The starting design is a 94-residue minibinder, modelled with its β-strands lying against the helices and loops of its target, uroporphyrin-III C-methyltransferase.

Target: MSMITIKRVYSDPEDADGFRVLVDRIWPRGMSKENAKLDLWMKDVAPSNELRKWFSHDPDKWDEFKTRYLKELEDKKELITHLKSLEYTNKTLTLIYSARDEKHNNAVVLRELLNKTLGD

Starting design: MKYKPKVFLYKKKGGKLRLVAILDSKLKILKIKEPISKKVLKVLKKEAKKLIKEIKKEEKEEFGMGSVLPKRVKVDGEEYLVLVSNEKDEEEEE

Structure prediction before any mutation:
């Protein structure tokens, strides 16, 4: 049995996190490589710079952000496939993000997509 | 903290990608999920070598962490995916 979780990069790493993958395009401000304890930085799965700047963490734009990000992810099937492989191989995959809003961020959308995606 | 390329080979079947093998950074087989011919493996390893070089170049430029580089490859009419992922090396973290 495997699972996908999300966790803010500024929260303490835990062994239970399993495989930790950063899914932001920009490196988290004030975070060292040693403290982040990431297994992988998959910046190409993150929202485009255009979409990130348009959204600007505005909760009123959340529904449209989700729609537009999911559309961007349709062109990134190889990366989605790899994330599913990582989940199954490591039993727990934790999507790491930097946004302060824990409910309205790219990792939430990506987790929802991955949970609906059947791995091979 | 050290990161090394790991190679994932997929075969496309019916519009889906199925994992067929995992290789280490020296292209040694770590795991075989499905049979793969010597001819196909040789071609995919050649492409993986190119991607490993590219990801190491990115590593020098990007905070010491490379990314994931996919490449679709056709061999004898069949489509494969070579994916190189620069992942944390378990031996170095402990």
């Amino acid at each position: 049995m495997s699972m996908i979780t999300i966790k803010r990069v500024y929260s303490d790493p835990e062994d239970a996190d399993g495989f930790r993958v950063l899914v932001d395009r920009i490196w988290p401000r004030g975070m060292s490589k040693e403290n982040a304890k990431l297994d992988l930085w998959m910046k190409d799965v993150a929202p485009s710079n255009e979409l990130r700047k348009w959204f600007s963490h505005d909760p009123d734009k959340w529904d449209e952000f989700k729609t537009r990000y999911l559309k961007e992810l349709e062109d990134k099937k190889e990366l989605i496939t790899h994330l599913k492989s990582l989940e199954y191989t490591n039993k727990t995959l934790t999507l790491i993000y930097s946004a302060r809003d824990e409910k309205h961020n790219n990792a939430v959308v990506l987790r929802e997509l991955l949970n609906k995606t059947l791995g091979d | 903290m050290k990161y090394k390329p790991k190679v994932f080979l997929y075969k496309k079947k019916g519009g889906k990608l199925r994992l067929v093998a995992i290789l280490d950074s020296k292209l040694k087989i770590l795991k075989i999920k499905e049979p793969i011919s010597k001819k196909v493996l040789k071609v995919l390893k050649k492409e993986a070598k190119k991607l490993i070089k590219e990801i190491k170049k990115e590593e020098k430029e990007e905070f010491g962490m490379g990314s994931v580089l996919p490449k679709r490859v056709k061999v004898d009419g069949e489509e494969y995916l070579v994916l190189v992922s620069n992942e944390k090396d378990e031996e170095e973290e402990e």

At the centre, binder Val68 rests on target Leu40, Met42, Leu79 and His82, while binder Phe8, Tyr10, Leu81 and Leu83 line the target helix spanning Glu78 to Ser85. To one side, binder Phe63 and Met65 cover target Trp27, and binder Lys88 pairs backbone to backbone with target Asp39. All structures and binding outcomes here are computer predictions, not measurements. Each mutant is built from and compared with the template, the best design so far.

## Mutant 1: Arg72

Changing arginine 72 to proline is predicted to be neutral for binding. This strand position gives up its salt bridge to target Glu78 and gains no steady contact, suggesting that the bridge contributes little. The template stays.

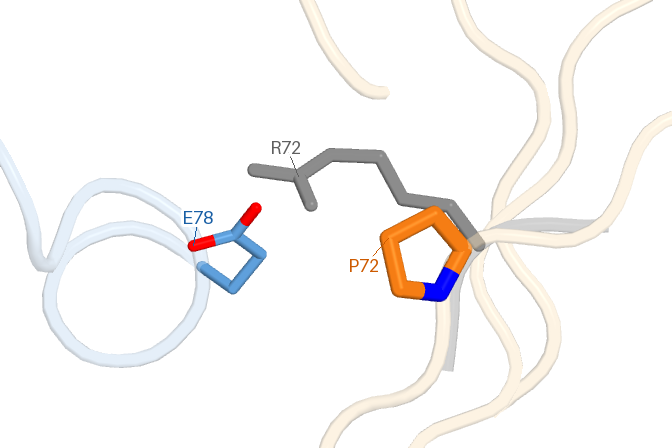
Arginine 72 to proline beside target Glu78, with the old side chain gray, the new one orange and target residues blue. The close-ups each come from a single predicted structure, whose polar contacts are dashed; the text goes by what most predictions agree on, which may be fewer bonds.

## Mutant 2: Met1, Ser67, Leu81

With methionine 1 to tryptophan, serine 67 to glutamate and leucine 81 to valine, predicted affinity moves downward. The new loop glutamate pairs with target Lys43 but also approaches target Asp44, which may repel it. Binder Trp1 hardly reaches target Lys33, while the valine still meets target Glu78. No single mutation can be blamed, and none is kept.

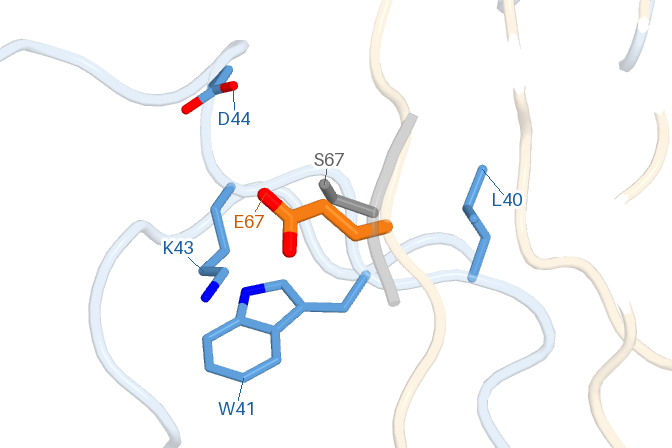
Serine 67 to glutamate near target Lys43 and Asp44.

## Mutant 3: Met1, Phe8, Asn86

Against this target, methionine 1 to glutamate, phenylalanine 8 to aspartate and asparagine 86 to threonine are together computed to be strongly unfavorable. No reliable bound arrangement emerges. Losing the aromatic ring that lay against target His82 is one possible cause.

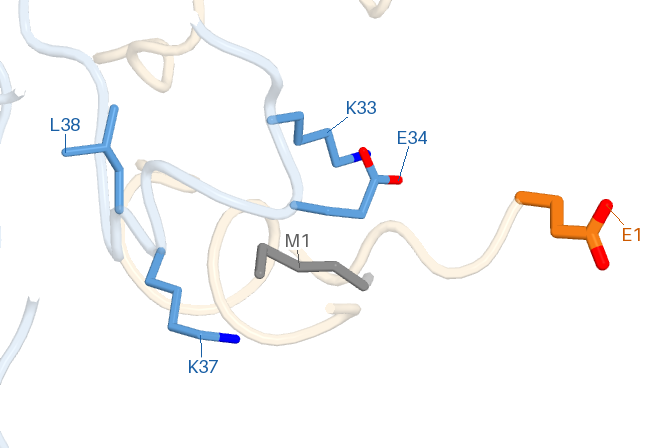
Methionine 1 to glutamate, overlaid on the template's pose near target Lys33 and Glu34.

## Mutant 4: Leu81

The predicted effect of leucine 81 to tyrosine is neutral. Either side chain lies against target Glu78, and the contacts gained and lost elsewhere may balance. Leucine stays.

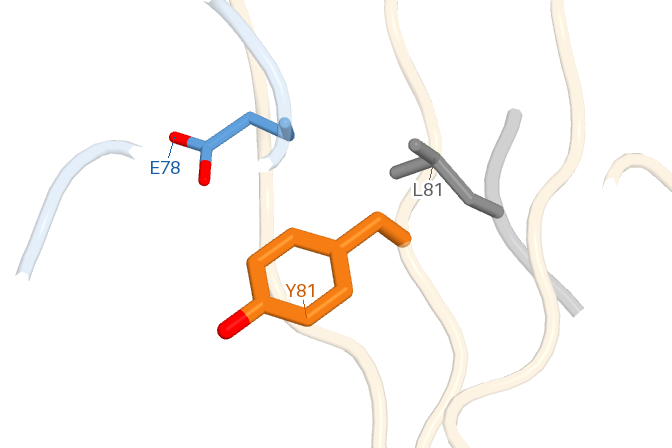
Leucine 81 to tyrosine beside target Glu78.

## Mutant 5: Pro70

Under proline 70 to tyrosine, modelled affinity moves upward. From this strand position proline touches only target Glu78, whereas tyrosine also reaches target Leu79, probably burying more hydrophobic surface. Binder Gly64 gains a backbone hydrogen bond to target Lys33 as binder Tyr3 leaves that residue. This mutant becomes the template.

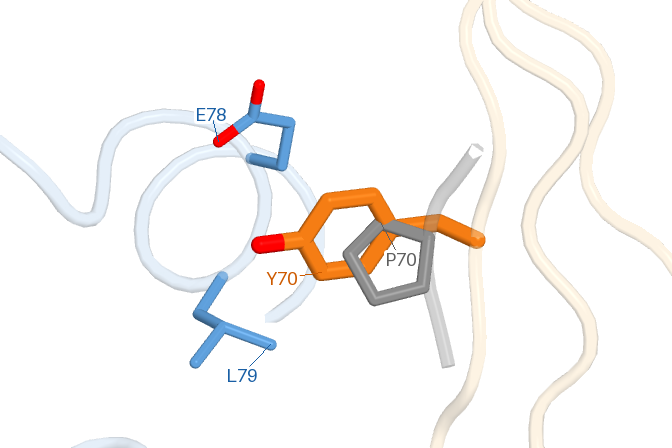
Proline 70 to tyrosine beside target Glu78 and Leu79.

## Mutant 6: Tyr70

For this target, tyrosine 70 to valine is predicted to be unfavorable. Valine keeps the contact with target Glu78 but loses Leu79. Although it is hydrophobic and suits strands, it appears too short.

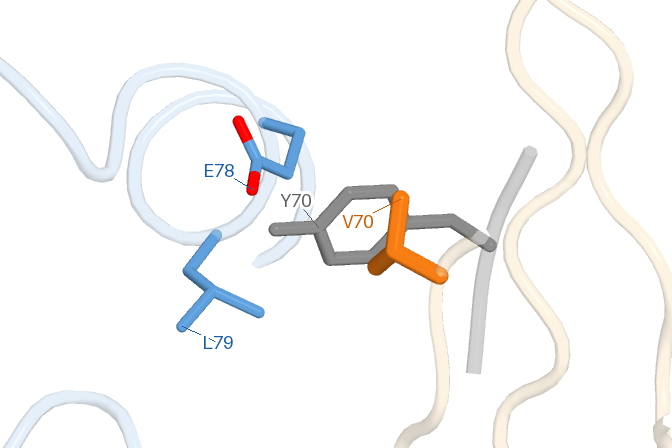
Tyrosine 70 to valine beside target Glu78 and Leu79.

## Mutant 7: Arg18, Glu87, Lys88

Combining arginine 18 to glutamate, glutamate 87 to tyrosine and lysine 88 to glutamate has a strongly unfavorable effect on predicted binding. Binder Tyr87 adds target Leu86 to its contact with Phe19. However, binder Glu88 loses the backbone hydrogen bond to target Asp39 and places a like charge beside it. Repulsion is plausible, but its share is not isolated.

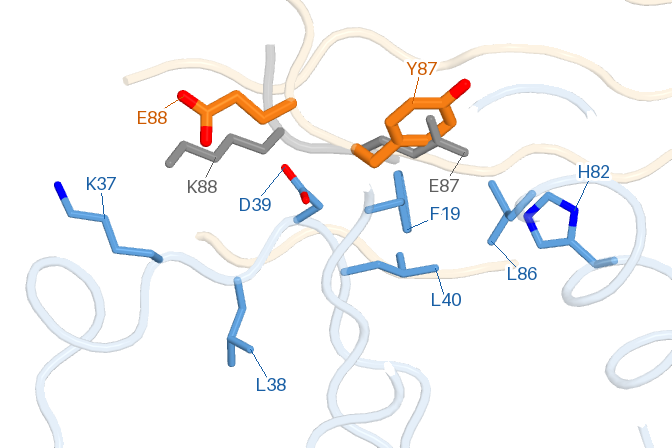
Glutamate 87 to tyrosine and lysine 88 to glutamate near target Phe19, Asp39 and Leu86.

## Mutant 8: Glu87

With glutamate 87 to tryptophan, expected affinity falls sharply. The ring retains contact with target Phe19 and adds Leu86 and Asn90, while binder Met1 slips off target Lys33. These contacts do not explain the drop: touching more of the target need not help.

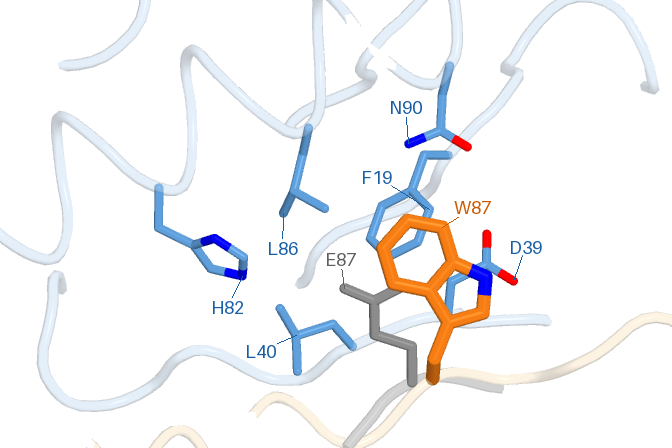
Glutamate 87 to tryptophan near target Phe19, Leu86 and Asn90.

## Mutant 9: Leu17

At this interface, leucine 17 to phenylalanine is computed to be favorable. The strand leucine rests on target Thr81, which phenylalanine only grazes. Meanwhile, target Lys33 regains binder Tyr3 and loses its contacts with binder Met1 and Gly64. The contacts offer no clear reason for the gain. Phe17 joins Tyr70 in the template.

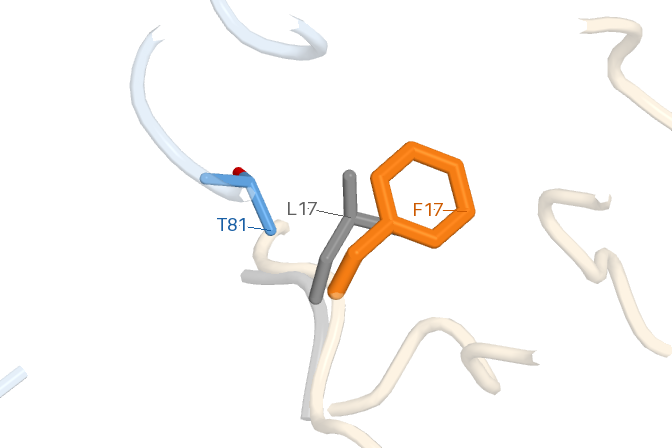
Leucine 17 to phenylalanine beside target Thr81.

## Mutant 10: Met1, Gly66, Ser85

Together, methionine 1 to glutamine, glycine 66 to glutamine and serine 85 to leucine are highly unfavorable for predicted binding. The binder can no longer be placed with confidence. Leucine may crowd the spot where serine hydrogen-bonded to target His82, or the loop may need glycine's flexibility.

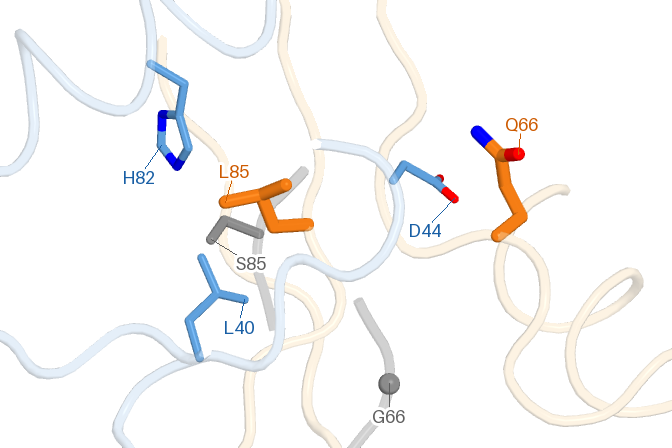
Serine 85 to leucine and glycine 66 to glutamine, with target Leu40, Asp44 and His82.

## Mutant 11: Tyr70

Under tyrosine 70 to asparagine, computed affinity declines. Like valine, this small polar residue meets target Glu78 but misses Leu79, again suggesting that reach matters.

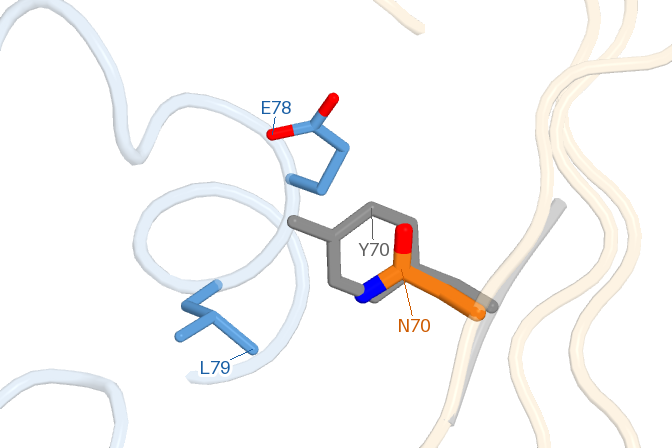
Tyrosine 70 to asparagine beside target Glu78 and Leu79.

## Mutant 12: Leu81

Against this target, leucine 81 to lysine is predicted to be very unfavorable. Lysine adds a salt bridge to target Glu78, but binder Tyr10 loses its hold on target Thr81 and Ser85. Since leucine and tyrosine both serve here, the bridge may not repay the cost of partly burying a charge.

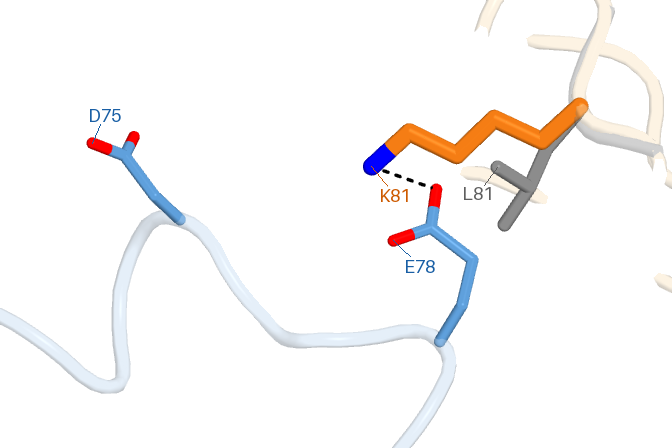
Leucine 81 to lysine near target Asp75 and Glu78, with the template overlaid on the new pose.

## Mutant 13: Tyr70

The modelled effect of tyrosine 70 to histidine is unfavorable for binding. The smaller ring stays on target Glu78 without covering Leu79, so aromatic character alone seems insufficient.

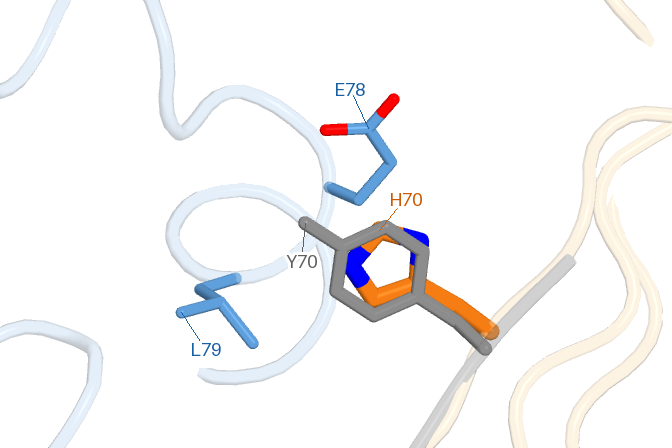
Tyrosine 70 to histidine beside target Glu78 and Leu79.

## Mutant 14: Tyr10

With tyrosine 10 to proline, predicted affinity drops steeply. Tyrosine lies on target Thr81 and hydrogen-bonds to target Ser85, whereas the mutant yields no dependable complex. Proline removes both that side chain and a backbone hydrogen-bond donor, so it may also distort the binder's first strand.

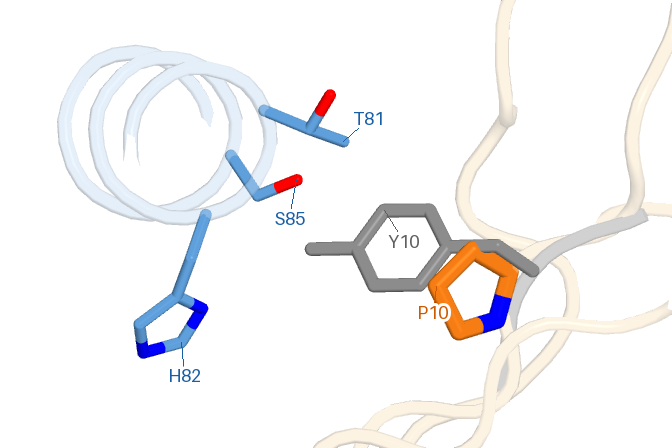
Tyrosine 10 to proline, overlaid on the template's pose near target Thr81, His82 and Ser85.

## Mutant 15: Tyr70

For this target, tyrosine 70 to arginine is computed to be strongly unfavorable. Arginine does reach target Leu79, and it forms salt bridges with target Asp44 and Glu78. Yet binder Val68 loses target Leu79, and binder Tyr10 loses its bond to target Ser85. The position seems to need an uncharged surface as well as length.

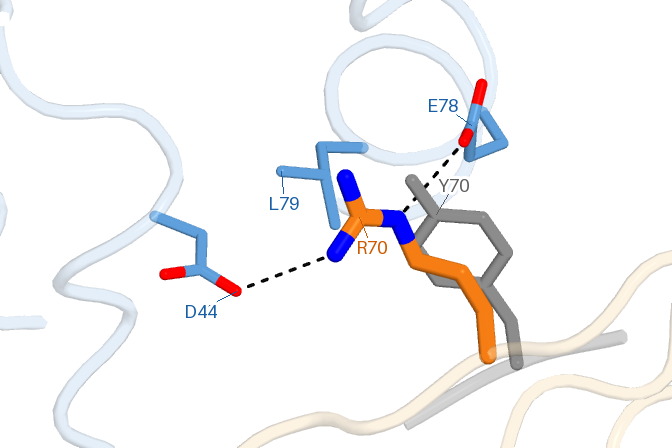
Tyrosine 70 to arginine near target Asp44, Glu78 and Leu79.

## Mutant 16: Glu91

Changing glutamate 91 to lysine is expected to be neutral for binding. Neither residue makes lasting contact with the target from this loop, which probably explains the indifference to charge. The template is unchanged.

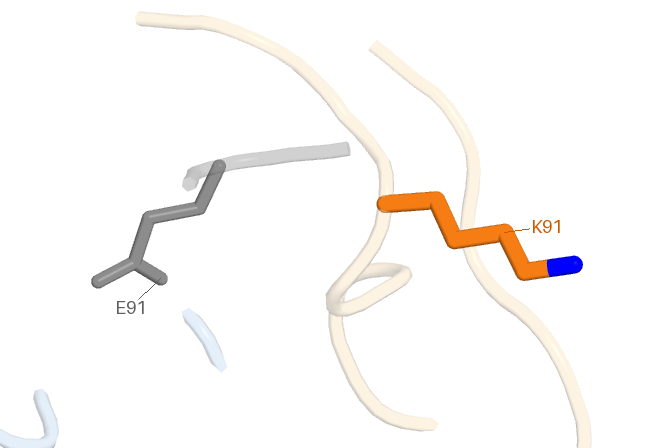
Glutamate 91 to lysine, with the template overlaid on the new pose and no target residue nearby.

## Mutant 17: Glu34, Ser85, Lys88

Under glutamate 34 to arginine, serine 85 to alanine and lysine 88 to arginine, predicted affinity rises. Binder Arg34, at a previously unengaged loop position, forms a salt bridge with target Asp120. Binder Ala85 trades serine's contacts with target His82 for nonpolar packing against target Leu40. Binder Arg88 keeps the backbone bond to target Asp39 and adds a salt bridge. Any of these could contribute, and all three enter the template.

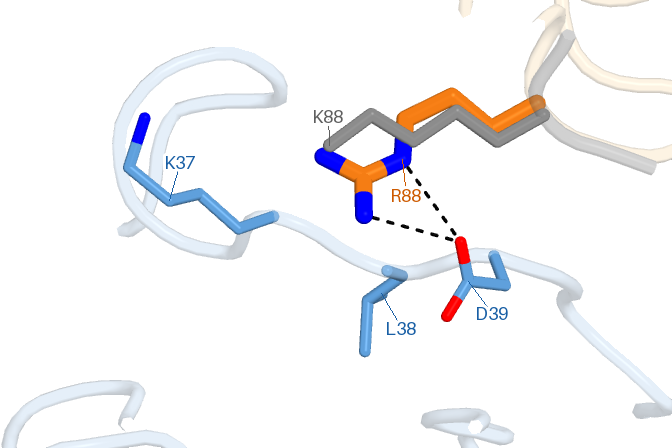
Lysine 88 to arginine beside target Lys37, Leu38 and Asp39.

## Mutant 18: Ala21

At this interface, alanine 21 to valine has essentially no predicted effect. Neither side chain engages the target steadily from this strand, so the extra bulk presumably has little to act on. Alanine stays.

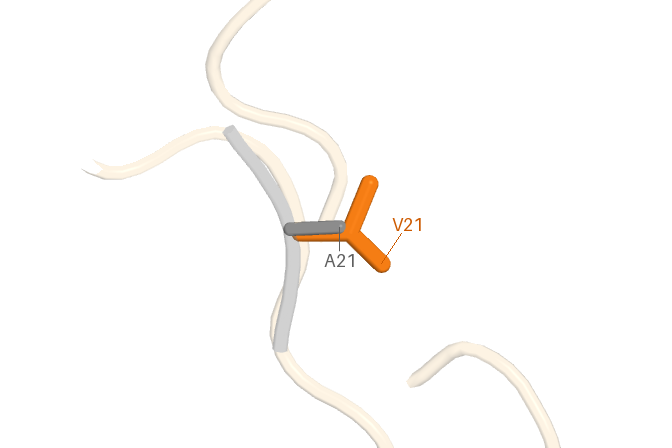
Alanine 21 to valine, with no target residue nearby.

## Mutant 19: Glu90

The computed effect of glutamate 90 to aspartate is neutral for binding. The shorter loop side chain withdraws its negative charge from target Asp39, but that repulsion was apparently minor. The mutation is not kept.

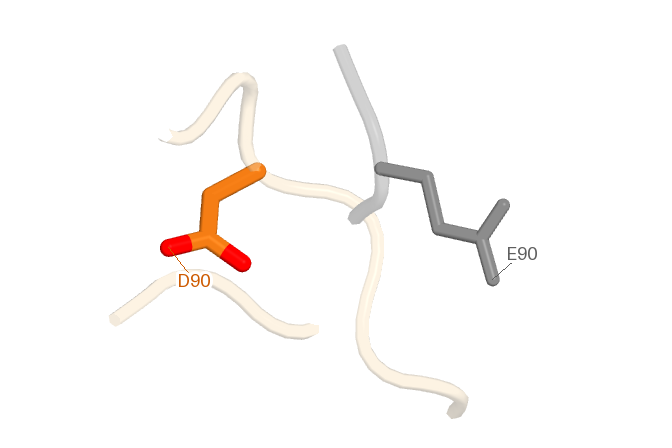
Glutamate 90 to aspartate, with the template overlaid on the new pose and no target residue nearby.

## The final design

The best design is mutant 17, predicted to bind far better than the start, with a confidently modelled interface. It carries proline 70 to tyrosine, leucine 17 to phenylalanine, glutamate 34 to arginine, serine 85 to alanine and lysine 88 to arginine.

Final design: MKYKPKVFLYKKKGGKFRLVAILDSKLKILKIKRPISKKVLKVLKKEAKKLIKEIKKEEKEEFGMGSVLYKRVKVDGEEYLVLVANERDEEEEE

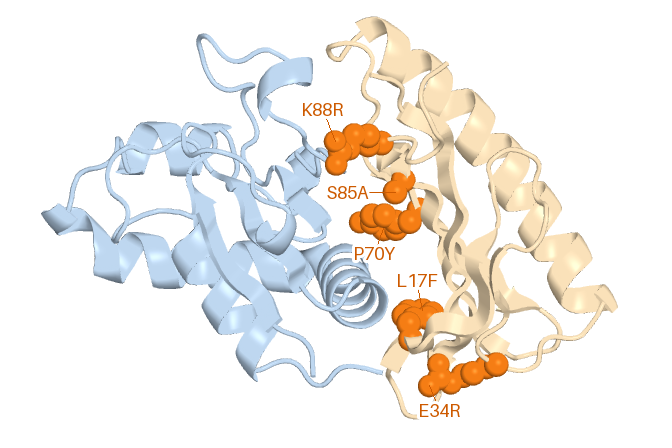
The final complex, with the target pale blue, the binder pale orange and the mutated side chains as orange spheres.

The predictions favor a largely uncharged centre. Binder Val68, never varied, sits on target Leu40, Met42 and Leu79. Beside it, binder position 70 does best with tyrosine, a large neutral ring spanning target Glu78 and Leu79. Along that target helix, the favored binder keeps Phe8, Tyr10 and Leu83, accepts leucine or tyrosine at 81, and prefers phenylalanine at 17 for reasons that remain unclear.

The predictions also favor, as a set, a small alanine at binder position 85 and arginines at 34 and 88, the latter two facing target Asp120 and Asp39, with the backbone pairing to Asp39 intact. They argue against proline at binder position 10, tryptophan at 87 and smaller side chains at 70. Acids at 8 or 88 and leucine at 85 are suspect, though seen only in combinations. Positive charge at 70 or 81 is best avoided, because predicted binding suffers badly there even when new salt bridges form.